Designing a minibinder against a multiubiquitin domain-containing protein

The target is a multiubiquitin domain-containing protein from Prolixibacteraceae, or possibly one domain of it.

Target sequence: MENLNKKDHENHGKDTKKILIEGTLYEWGEEKISFAQVITFRYGSYDPSKTYSVSYEDGPKDNREGILKAGQSVYIKNKMIFHATGGYKS

Starting binder sequence: SKKELIREIKKVLKKLKKLDPKDEALKLAISIAESFLKNGRVSKYDQRKAIRYRAKYIDEEEESEEMKRVFDEYMKVINKIVEEQEKEEQ

Folding the sequences together gives this model.
């Protein structure tokens, strides 16, 4: 049942950029995306007790590529690529 | 299982081949899927190349909704293959 999130989803589509997370295409309407949000797109949920890895490439000029660490966020650019793996116990 | 992944790749390969073959990202995706059926592996290099090709051609060739759906399905299967291979290496 997805009805309560429809209004947020519709507002989210305004002024969006396309990003790829492990090659699957998502639209994101905020200027930054967090570690937890990337993992949630990839796996459907984020469990902080587990170990995940996130890296990115083709980002904005000031952060073209790098590692995104837990608790951090990065500015996005259209077609920015995220690599996201994990879900291991820590 | 590997047999399930072979079935999934065959299904998505049929869908990919029904799309316009002029798209460079689709050509590469088909090639990687066929290589998996022959050789039983998908390299991380090929996985990332497929992602980069998709990102490059989104602006140039504007994905149809059907192409987006099929390509997302393809990437999910490829990601499962790579994750299974990584588990075997750990």
């Amino acid at each position: 049942m997805e009805n309560l999130n429809k209004k947020d989803h519709e507002n989210h589509g305004k002024d969006t950029k396309k990003i790829l997370i492990e090659g699957t295409l998502y639209e994101w309407g905020e200027e930054k995306i967090s570690f937890a949000q990337v993992i949630t797109f990839r796996y459907g949920s984020y469990d902080p007790s587990k170990t995940y890895s996130v890296s990115y490439e083709d980002g904005p000029k000031d952060n073209r590529e790098g590692i995104l660490k837990a608790g951090q966020s990065v500015y996005i650019k259209n077609k920015m690529i995220f690599h996201a793996t994990g879900g291991y116990k820590s | 299982s590997k047999k399930e992944l072979i079935r999934e790749i065959k299904k998505v390969l049929k869908k990919l081949k029904k799309l316009d073959p002029k798209d460079e990202a689709l050509k590469l995706a088909i090639s990687i899927a066929e290589s998996f059926l022959k050789n039983g592996r998908v390299s991380k290099y090929d996985q990332r190349k497929a992602i980069r090709y998709r990102a490059k051609y989104i602006d140039e060739e504007e994905e149809s909704e059907e192409m987006k759906r099929v390509f997302d399905e393809y990437m999910k299967v490829i990601n499962k293959i790579v994750e299974e291979q990584e588990k075997e290496e750990q």

Every structure and binding outcome here is computed from models of the two proteins together, and none is measured.

1. Q: How do the binder mutations Ile51→Asn and Asp72→Leu affect recognition of the target? A: Predicted recognition suffers badly. In the starting binder, our parent sequence, Ile51 on helix 3 rests against target Glu22, Gly23 and Ile81. Asp72 on helix 4 touches target Thr24 and hydrogen-bonds to the backbone of target Leu25. The mutant cannot be placed reliably on the target. Asparagine may spoil a hydrophobic contact, and leucine's side chain cannot hydrogen-bond, so either mutation could be responsible.

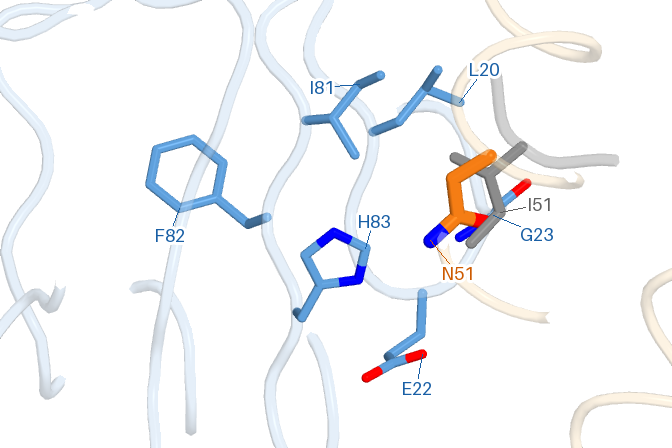
Ile51→Asn near target Glu22, Gly23 and Ile81, with the old side chain gray, the new one orange and target residues blue. In every panel, a dashed line is a polar contact in that particular model; the text follows the consensus of the predictions, so the two can differ.

2. Q: Would the Gln90→Ala design be preferred over the parent sequence? A: No, their predicted binding is about the same, and the parent stays. Gln90, at the binder's tail, only grazes target Tyr88, and alanine makes no lasting contact. There is apparently little to lose here.

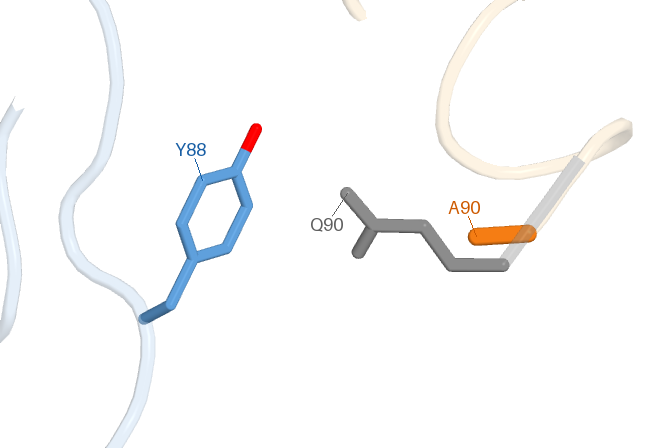
Gln90→Ala near target Tyr88.

3. Q: Is Arg54→His with Met75→Tyr an upgrade? A: No, it is a large predicted downgrade. Arg54 on binder helix 3 lies against target Leu20 and hydrogen-bonds to the backbone of target Gly23, whereas histidine only brushes them. On helix 4, tyrosine contacts Gly23 as methionine does. Binder Ala55 gains contact with Leu20, but binder Asp72 lets go of target Thr24 and Leu25. Histidine's shorter reach is a plausible cause, though the bulky tyrosine may contribute.

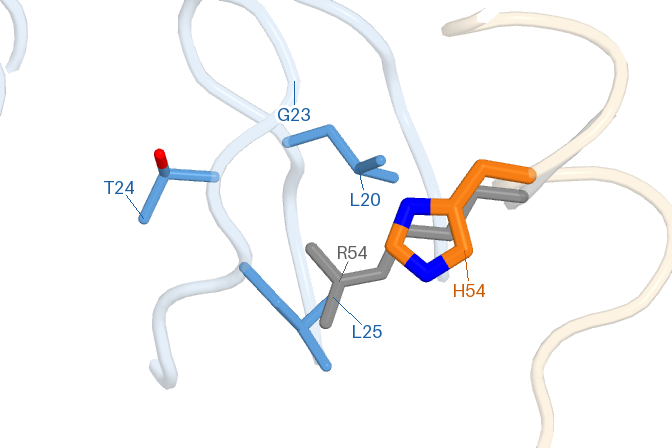
Arg54→His near target Leu20, Gly23, Thr24 and Leu25.

4. Q: Does Glu83→Trp make the binder stick better to the target? A: No, it makes predicted binding much worse. Glu83 on binder helix 4 forms a salt bridge with target Arg42, and tryptophan touches that arginine without pairing with its charge. Elsewhere, binder Arg54 loses target Leu20 and Gly23, binder Ile58 meets Leu20, and binder Asp59 switches its salt bridge from target Lys79 to Lys18. The cost may reflect both the lost charge and this wider rearrangement.

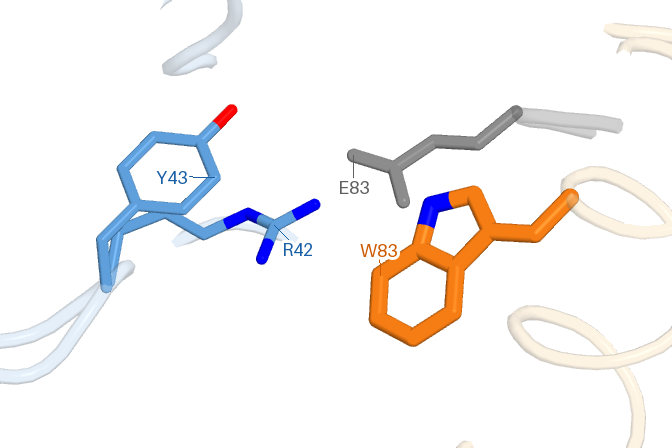
Glu83→Trp near target Arg42 and Tyr43.

5. Q: If we introduce Met67→His, should we expect the binder to improve? A: Yes, improvement is expected, and this design becomes the parent sequence. Position 67 lies on binder helix 4, where neither side chain makes lasting contact with the target. Binder Ile58 even loses its contact with target Leu25, so the contacts do not explain the gain.

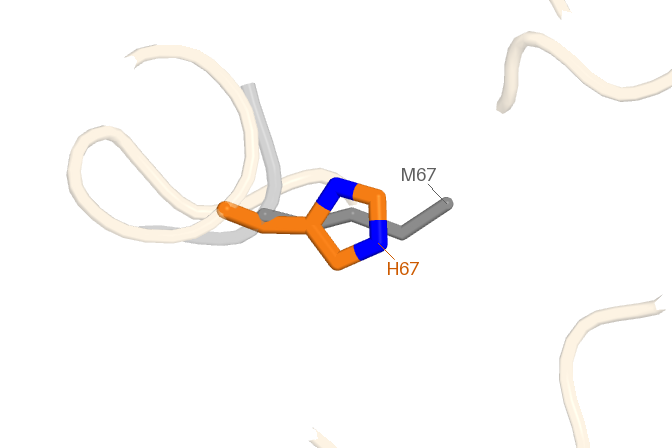
Met67→His, with no target residue close enough to be drawn.

6. Q: Is the Arg52→Ile design worth synthesizing if my goal is tighter binding? A: No, it is predicted to bind worse. Arg52 on binder helix 3 forms a salt bridge with target Glu57, which isoleucine hardly reaches. Binder Ile51 also loses target Ile81, although binder Glu83 gains a hydrogen bond to target Tyr43. A short, nonpolar side chain is probably a poor partner for the acidic Glu57.

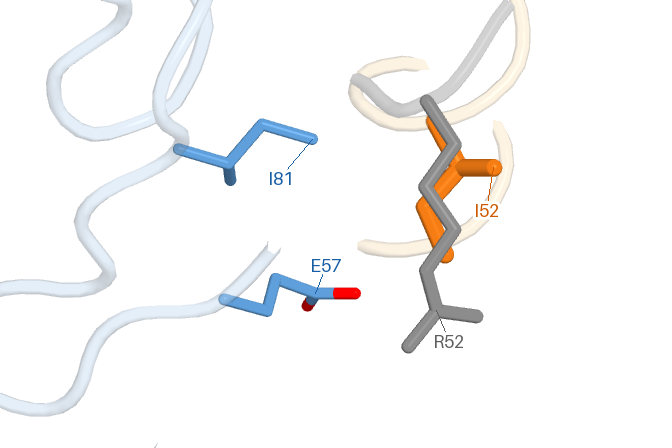
Arg52→Ile near target Glu57 and Ile81.

7. Q: What does Arg54→Ile do to recognition of the target? A: Modelled recognition suffers greatly. The parent's arginine contacts target Leu20 and bonds to the backbone of target Gly23, but the mutant has no dependable bound arrangement. Isoleucine could in principle suit a leucine neighbour, yet its side chain cannot donate a hydrogen bond. This lone mutation suggests that arginine's length and polar tip matter.

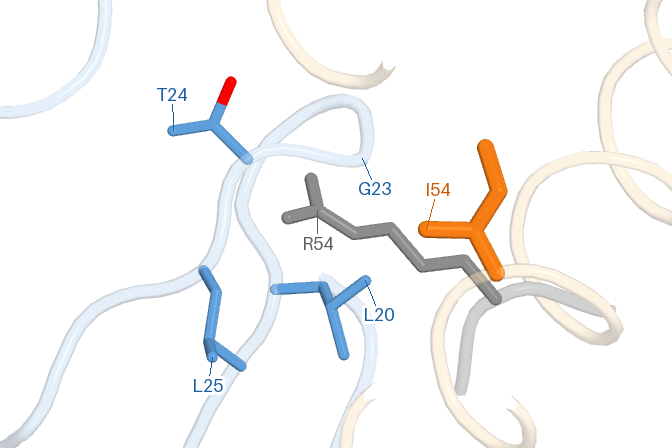
Arg54→Ile near target Leu20, Gly23, Thr24 and Leu25.

8. Q: Would Asp72→Lys be preferred for engaging the target? A: No, the parent sequence is predicted to bind far better. Aspartate touches target Thr24 and bonds to the backbone of target Leu25, while lysine finds no steady partner. Binder Arg54 also loses its bond to target Gly23, and binder Lys68 comes away from Leu25. Aspartate can accept a hydrogen bond from a backbone NH and lysine's side chain cannot, which may loosen this whole stretch.

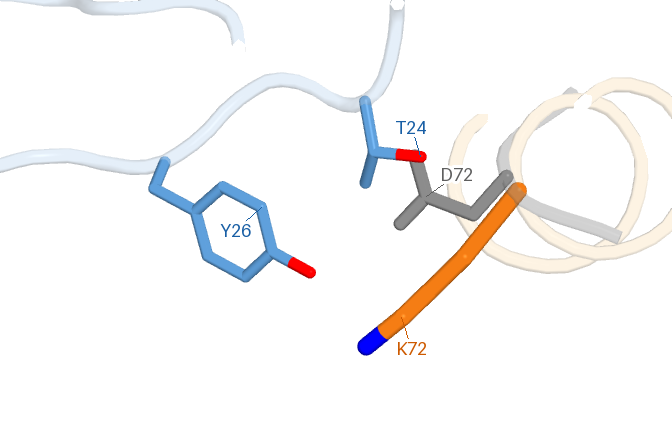
Asp72→Lys near target Thr24 and Tyr26, with the old binder laid onto the new pose.

9. Q: Is Asp72→Lys an upgrade when paired with Lys87→Ala? A: No, the models show a steep downgrade. Position 87, late in binder helix 4, has no stable target contact before or after. This time Lys72 touches target Thr24 and binder Ile58 meets target Leu25, but the backbone bonds from position 72 to Leu25 and from binder Arg54 to target Gly23 are again missing. Simply touching this surface seems no substitute for bonding to it.

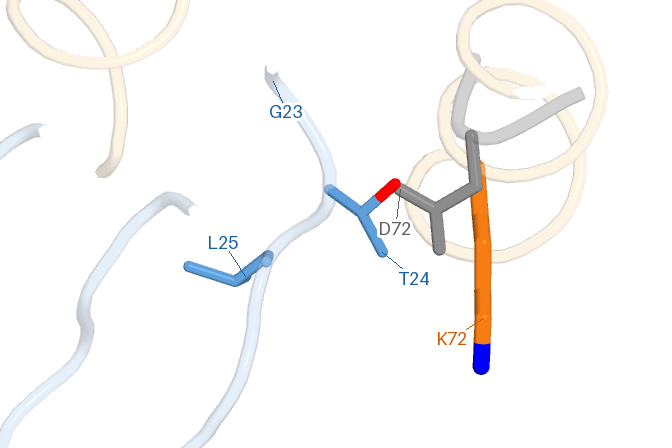
Asp72→Lys near target Gly23, Thr24 and Leu25.

10. Q: In your view, does Ala55→Tyr help the binder stick? A: No, computed binding is far worse. Ala55 on binder helix 3 sits against target Ile81, and tyrosine extends to target Leu20 and Lys79 as well. Binder Ile58 and Glu83 also pick up target Leu25 and Tyr43, respectively. These added contacts do not explain the decline, but the ring may be too large for a space that suits a methyl group.

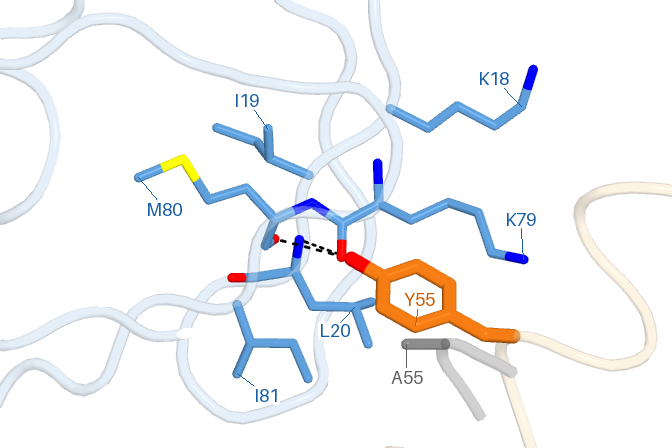
Ala55→Tyr near target Lys18, Leu20, Lys79 and Ile81.

11. Q: Should we expect an improvement from Met75→Asn? A: No, expect a decline in modelled binding. Met75 on binder helix 4 lies over target Gly23, and asparagine keeps that contact while adding a hydrogen bond to the glycine's backbone. Other contacts appear, including binder Glu86 with target Tyr88, but binder Arg48 loses a hydrogen bond to target His83. Methionine's nonpolar cover may be worth more than a new bond that must compete with water.

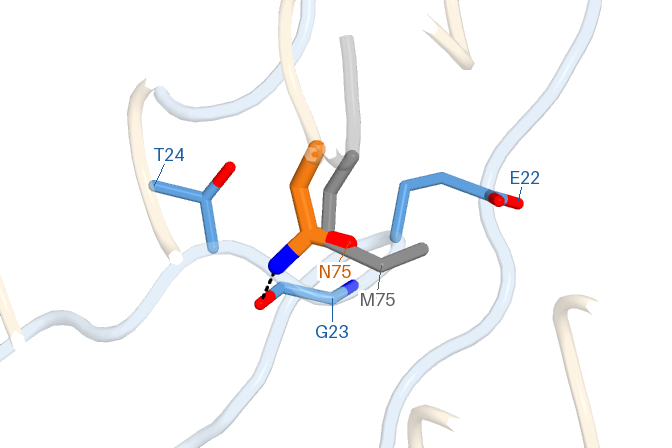
Met75→Asn near target Glu22, Gly23 and Thr24.

12. Q: Is a design with Glu60→Lys and Asp72→Ser worth making for tighter binding? A: No, it is expected to bind much worse. Glu60, in the binder loop after helix 3, touches target Lys18 and hydrogen-bonds to target Asn78, and lysine does neither. Ser72 only skims target Thr24 and lacks aspartate's bond to target Leu25. Binder Arg54 loses its bond to target Gly23, though binder Ile58 gains Leu25 and binder Asp59 pairs with Lys18. Serine may be too short, but its effect cannot be separated from the charge reversal at 60.

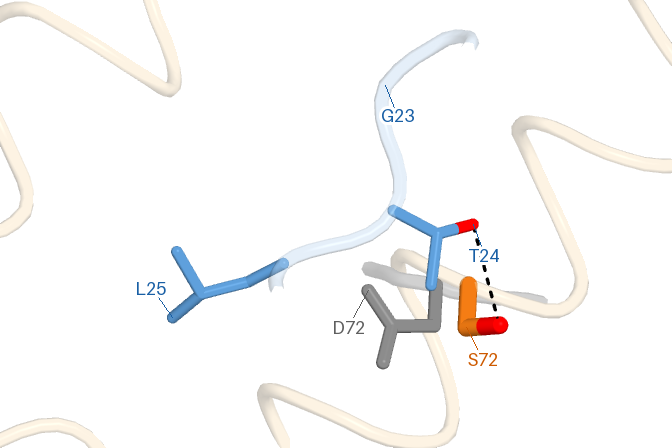
Asp72→Ser near target Gly23, Thr24 and Leu25.

13. Q: Could you help me understand how Ala55→Val affects recognition? A: Predicted recognition suffers. Valine keeps alanine's contact with target Ile81 and adds target Leu20, while binder Arg54 loses Leu20 and binder Arg48 loses its bond to target His83. The branched side chain may crowd its neighbour. Together with the larger drop for tyrosine, this suggests that position 55 has little spare room.

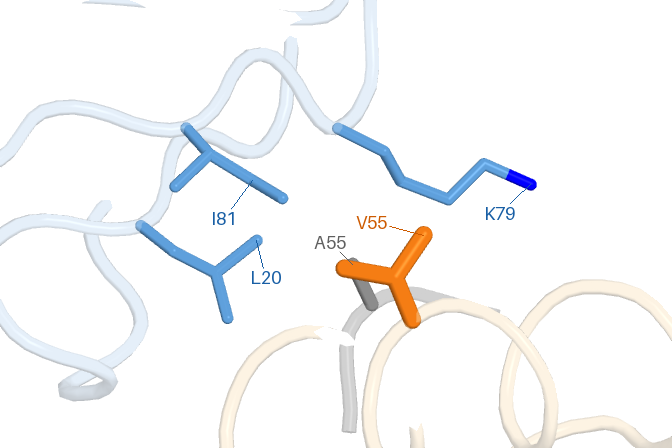
Ala55→Val near target Leu20, Lys79 and Ile81.

14. Q: Would Lys44→Leu with Arg52→Val be preferred over the parent sequence? A: No, the parent binds far better in the prediction. Both positions are on binder helix 3, where 44 has no lasting target contact either way. Val52 gives up the salt bridge to target Glu57 and just grazes target Ile81. Binder Arg48 takes over Glu57 but drops its bond to target His83. The result fits a preference for positive charge at 52, although Lys44→Leu may share the blame.

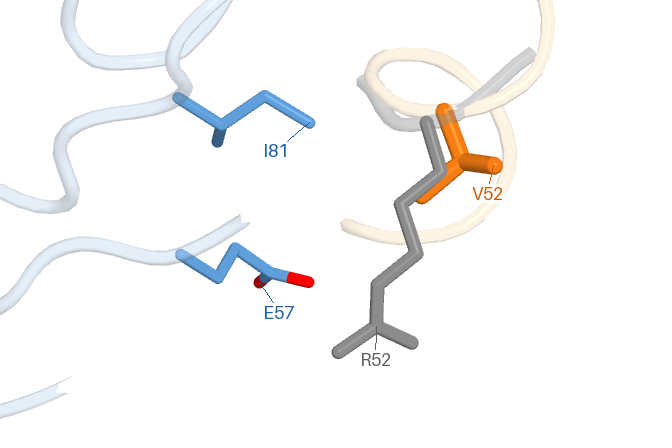
Arg52→Val near target Glu57 and Ile81.

15. Q: Is Lys68→Trp an upgrade? A: No, it is a predicted downgrade. In the parent sequence, Lys68 on helix 4 leans on target Leu25 and hydrogen-bonds to its backbone, whereas tryptophan holds no steady contact. Binder Asp72 also loses target Thr24 and Leu25, despite gains for binder Ile58 and Asp59 in the loop. The rigid ring may unsettle this part of the helix where a flexible lysine fits.

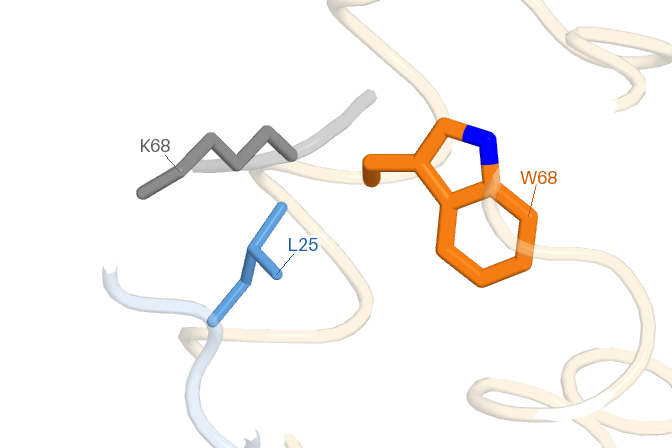
Lys68→Trp near target Leu25.

16. Q: Do Glu60→Ser and Asp72→Asn make the binder stick better? A: Yes, predicted binding improves, and both mutations join His67 in the parent sequence. Asn72 keeps aspartate's contact with target Thr24 and its backbone bond to target Leu25, and now nestles against Leu25 too. Ser60 gives up target Lys18 and Asn78, but binder Asp59 takes them over with a salt bridge and a hydrogen bond, respectively, and binder Ile58 regains Leu25. Asparagine plausibly fits because it keeps aspartate's size and an oxygen that accepts hydrogen bonds. Neither mutation is tested alone, so the credit belongs to the pair.

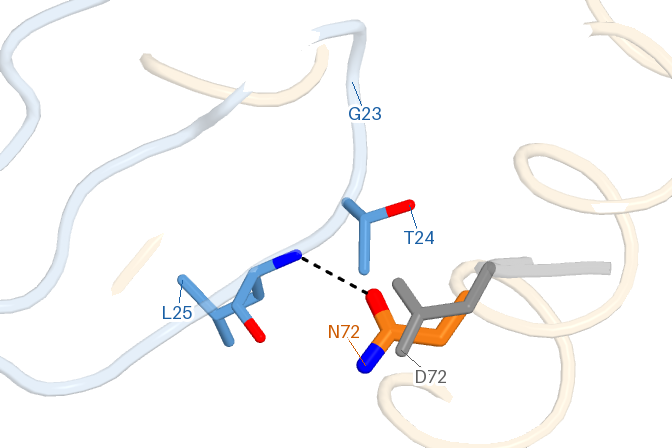
Asp72→Asn near target Gly23, Thr24 and Leu25.

17. Q: If we introduce Arg54→Tyr and Lys68→Tyr, should the binder improve? A: No, a large decline is expected, and the parent sequence stays. Tyr54 keeps contact with target Leu20 but lacks arginine's bond to target Gly23. Tyr68 removes a positive charge lying close to target Lys18, yet also loses lysine's contact with target Leu25. These losses probably outweigh any relief from repulsion, though each mutation's share is unknown.

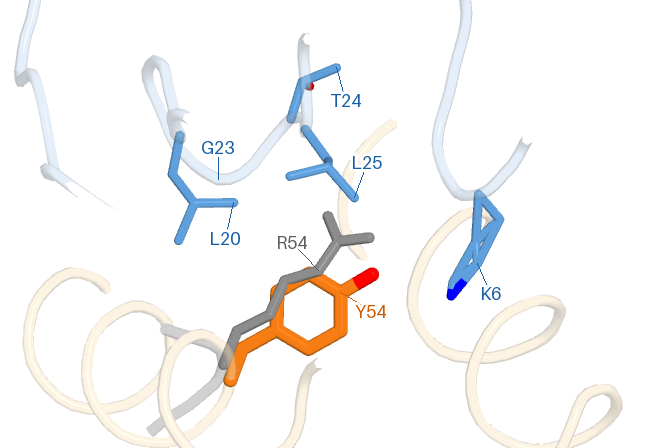
Arg54→Tyr near target Leu20, Gly23, Thr24 and Leu25.

The best design overall is design 16, which carries Glu60→Ser, Met67→His and Asp72→Asn. It is predicted to bind far better than the starting binder, and its interface is modelled with confidence.

Final binder sequence: SKKELIREIKKVLKKLKKLDPKDEALKLAISIAESFLKNGRVSKYDQRKAIRYRAKYIDSEEESEEHKRVFNEYMKVINKIVEEQEKEEQ

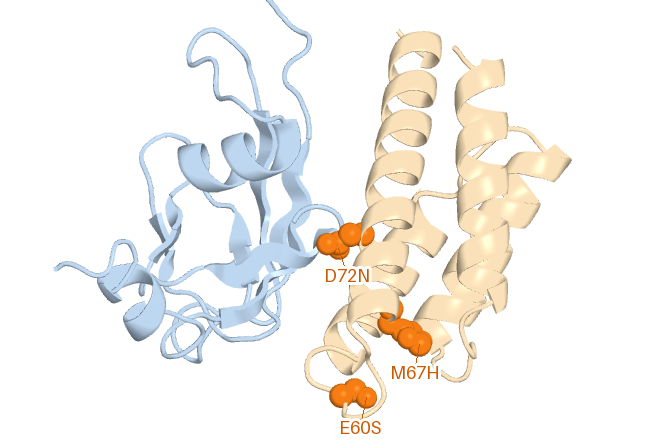
The whole final complex, with the target pale blue, the binder pale orange and the side chains that differ from the start as orange spheres.

The predictions favor a binder that hydrogen-bonds to the target backbone between Glu22 and Leu25 while covering the nearby hydrophobic side chains. Binder Arg54 supplies a long donor for target Gly23, Asn72 a compact partner for target Leu25, and Asn79 a bond to target Glu22. Around them, the models favor nonpolar binder residues: Ile51 and a small Ala55 against target Ile81, Met75 over target Gly23, and Ile58 against target Leu20 and Leu25. A flexible Lys68 on the binder also lies against Leu25.

Opposite charges complete the predicted interface, pairing binder Arg52 with target Glu57 and binder Asp59 with target Lys18. The models also favor binder His67, for no reason visible in the contacts, and Ser60 in combination with Asn72.

On the binder, the predictions argue against replacing Arg54, enlarging Ala55, making position 52 nonpolar, or placing lysine at 72, asparagine at 75 or tryptophan at 68 or 83. Extra contacts alone are a poor guide, and the favored designs preserve both the backbone hydrogen bonds and the close fit around them.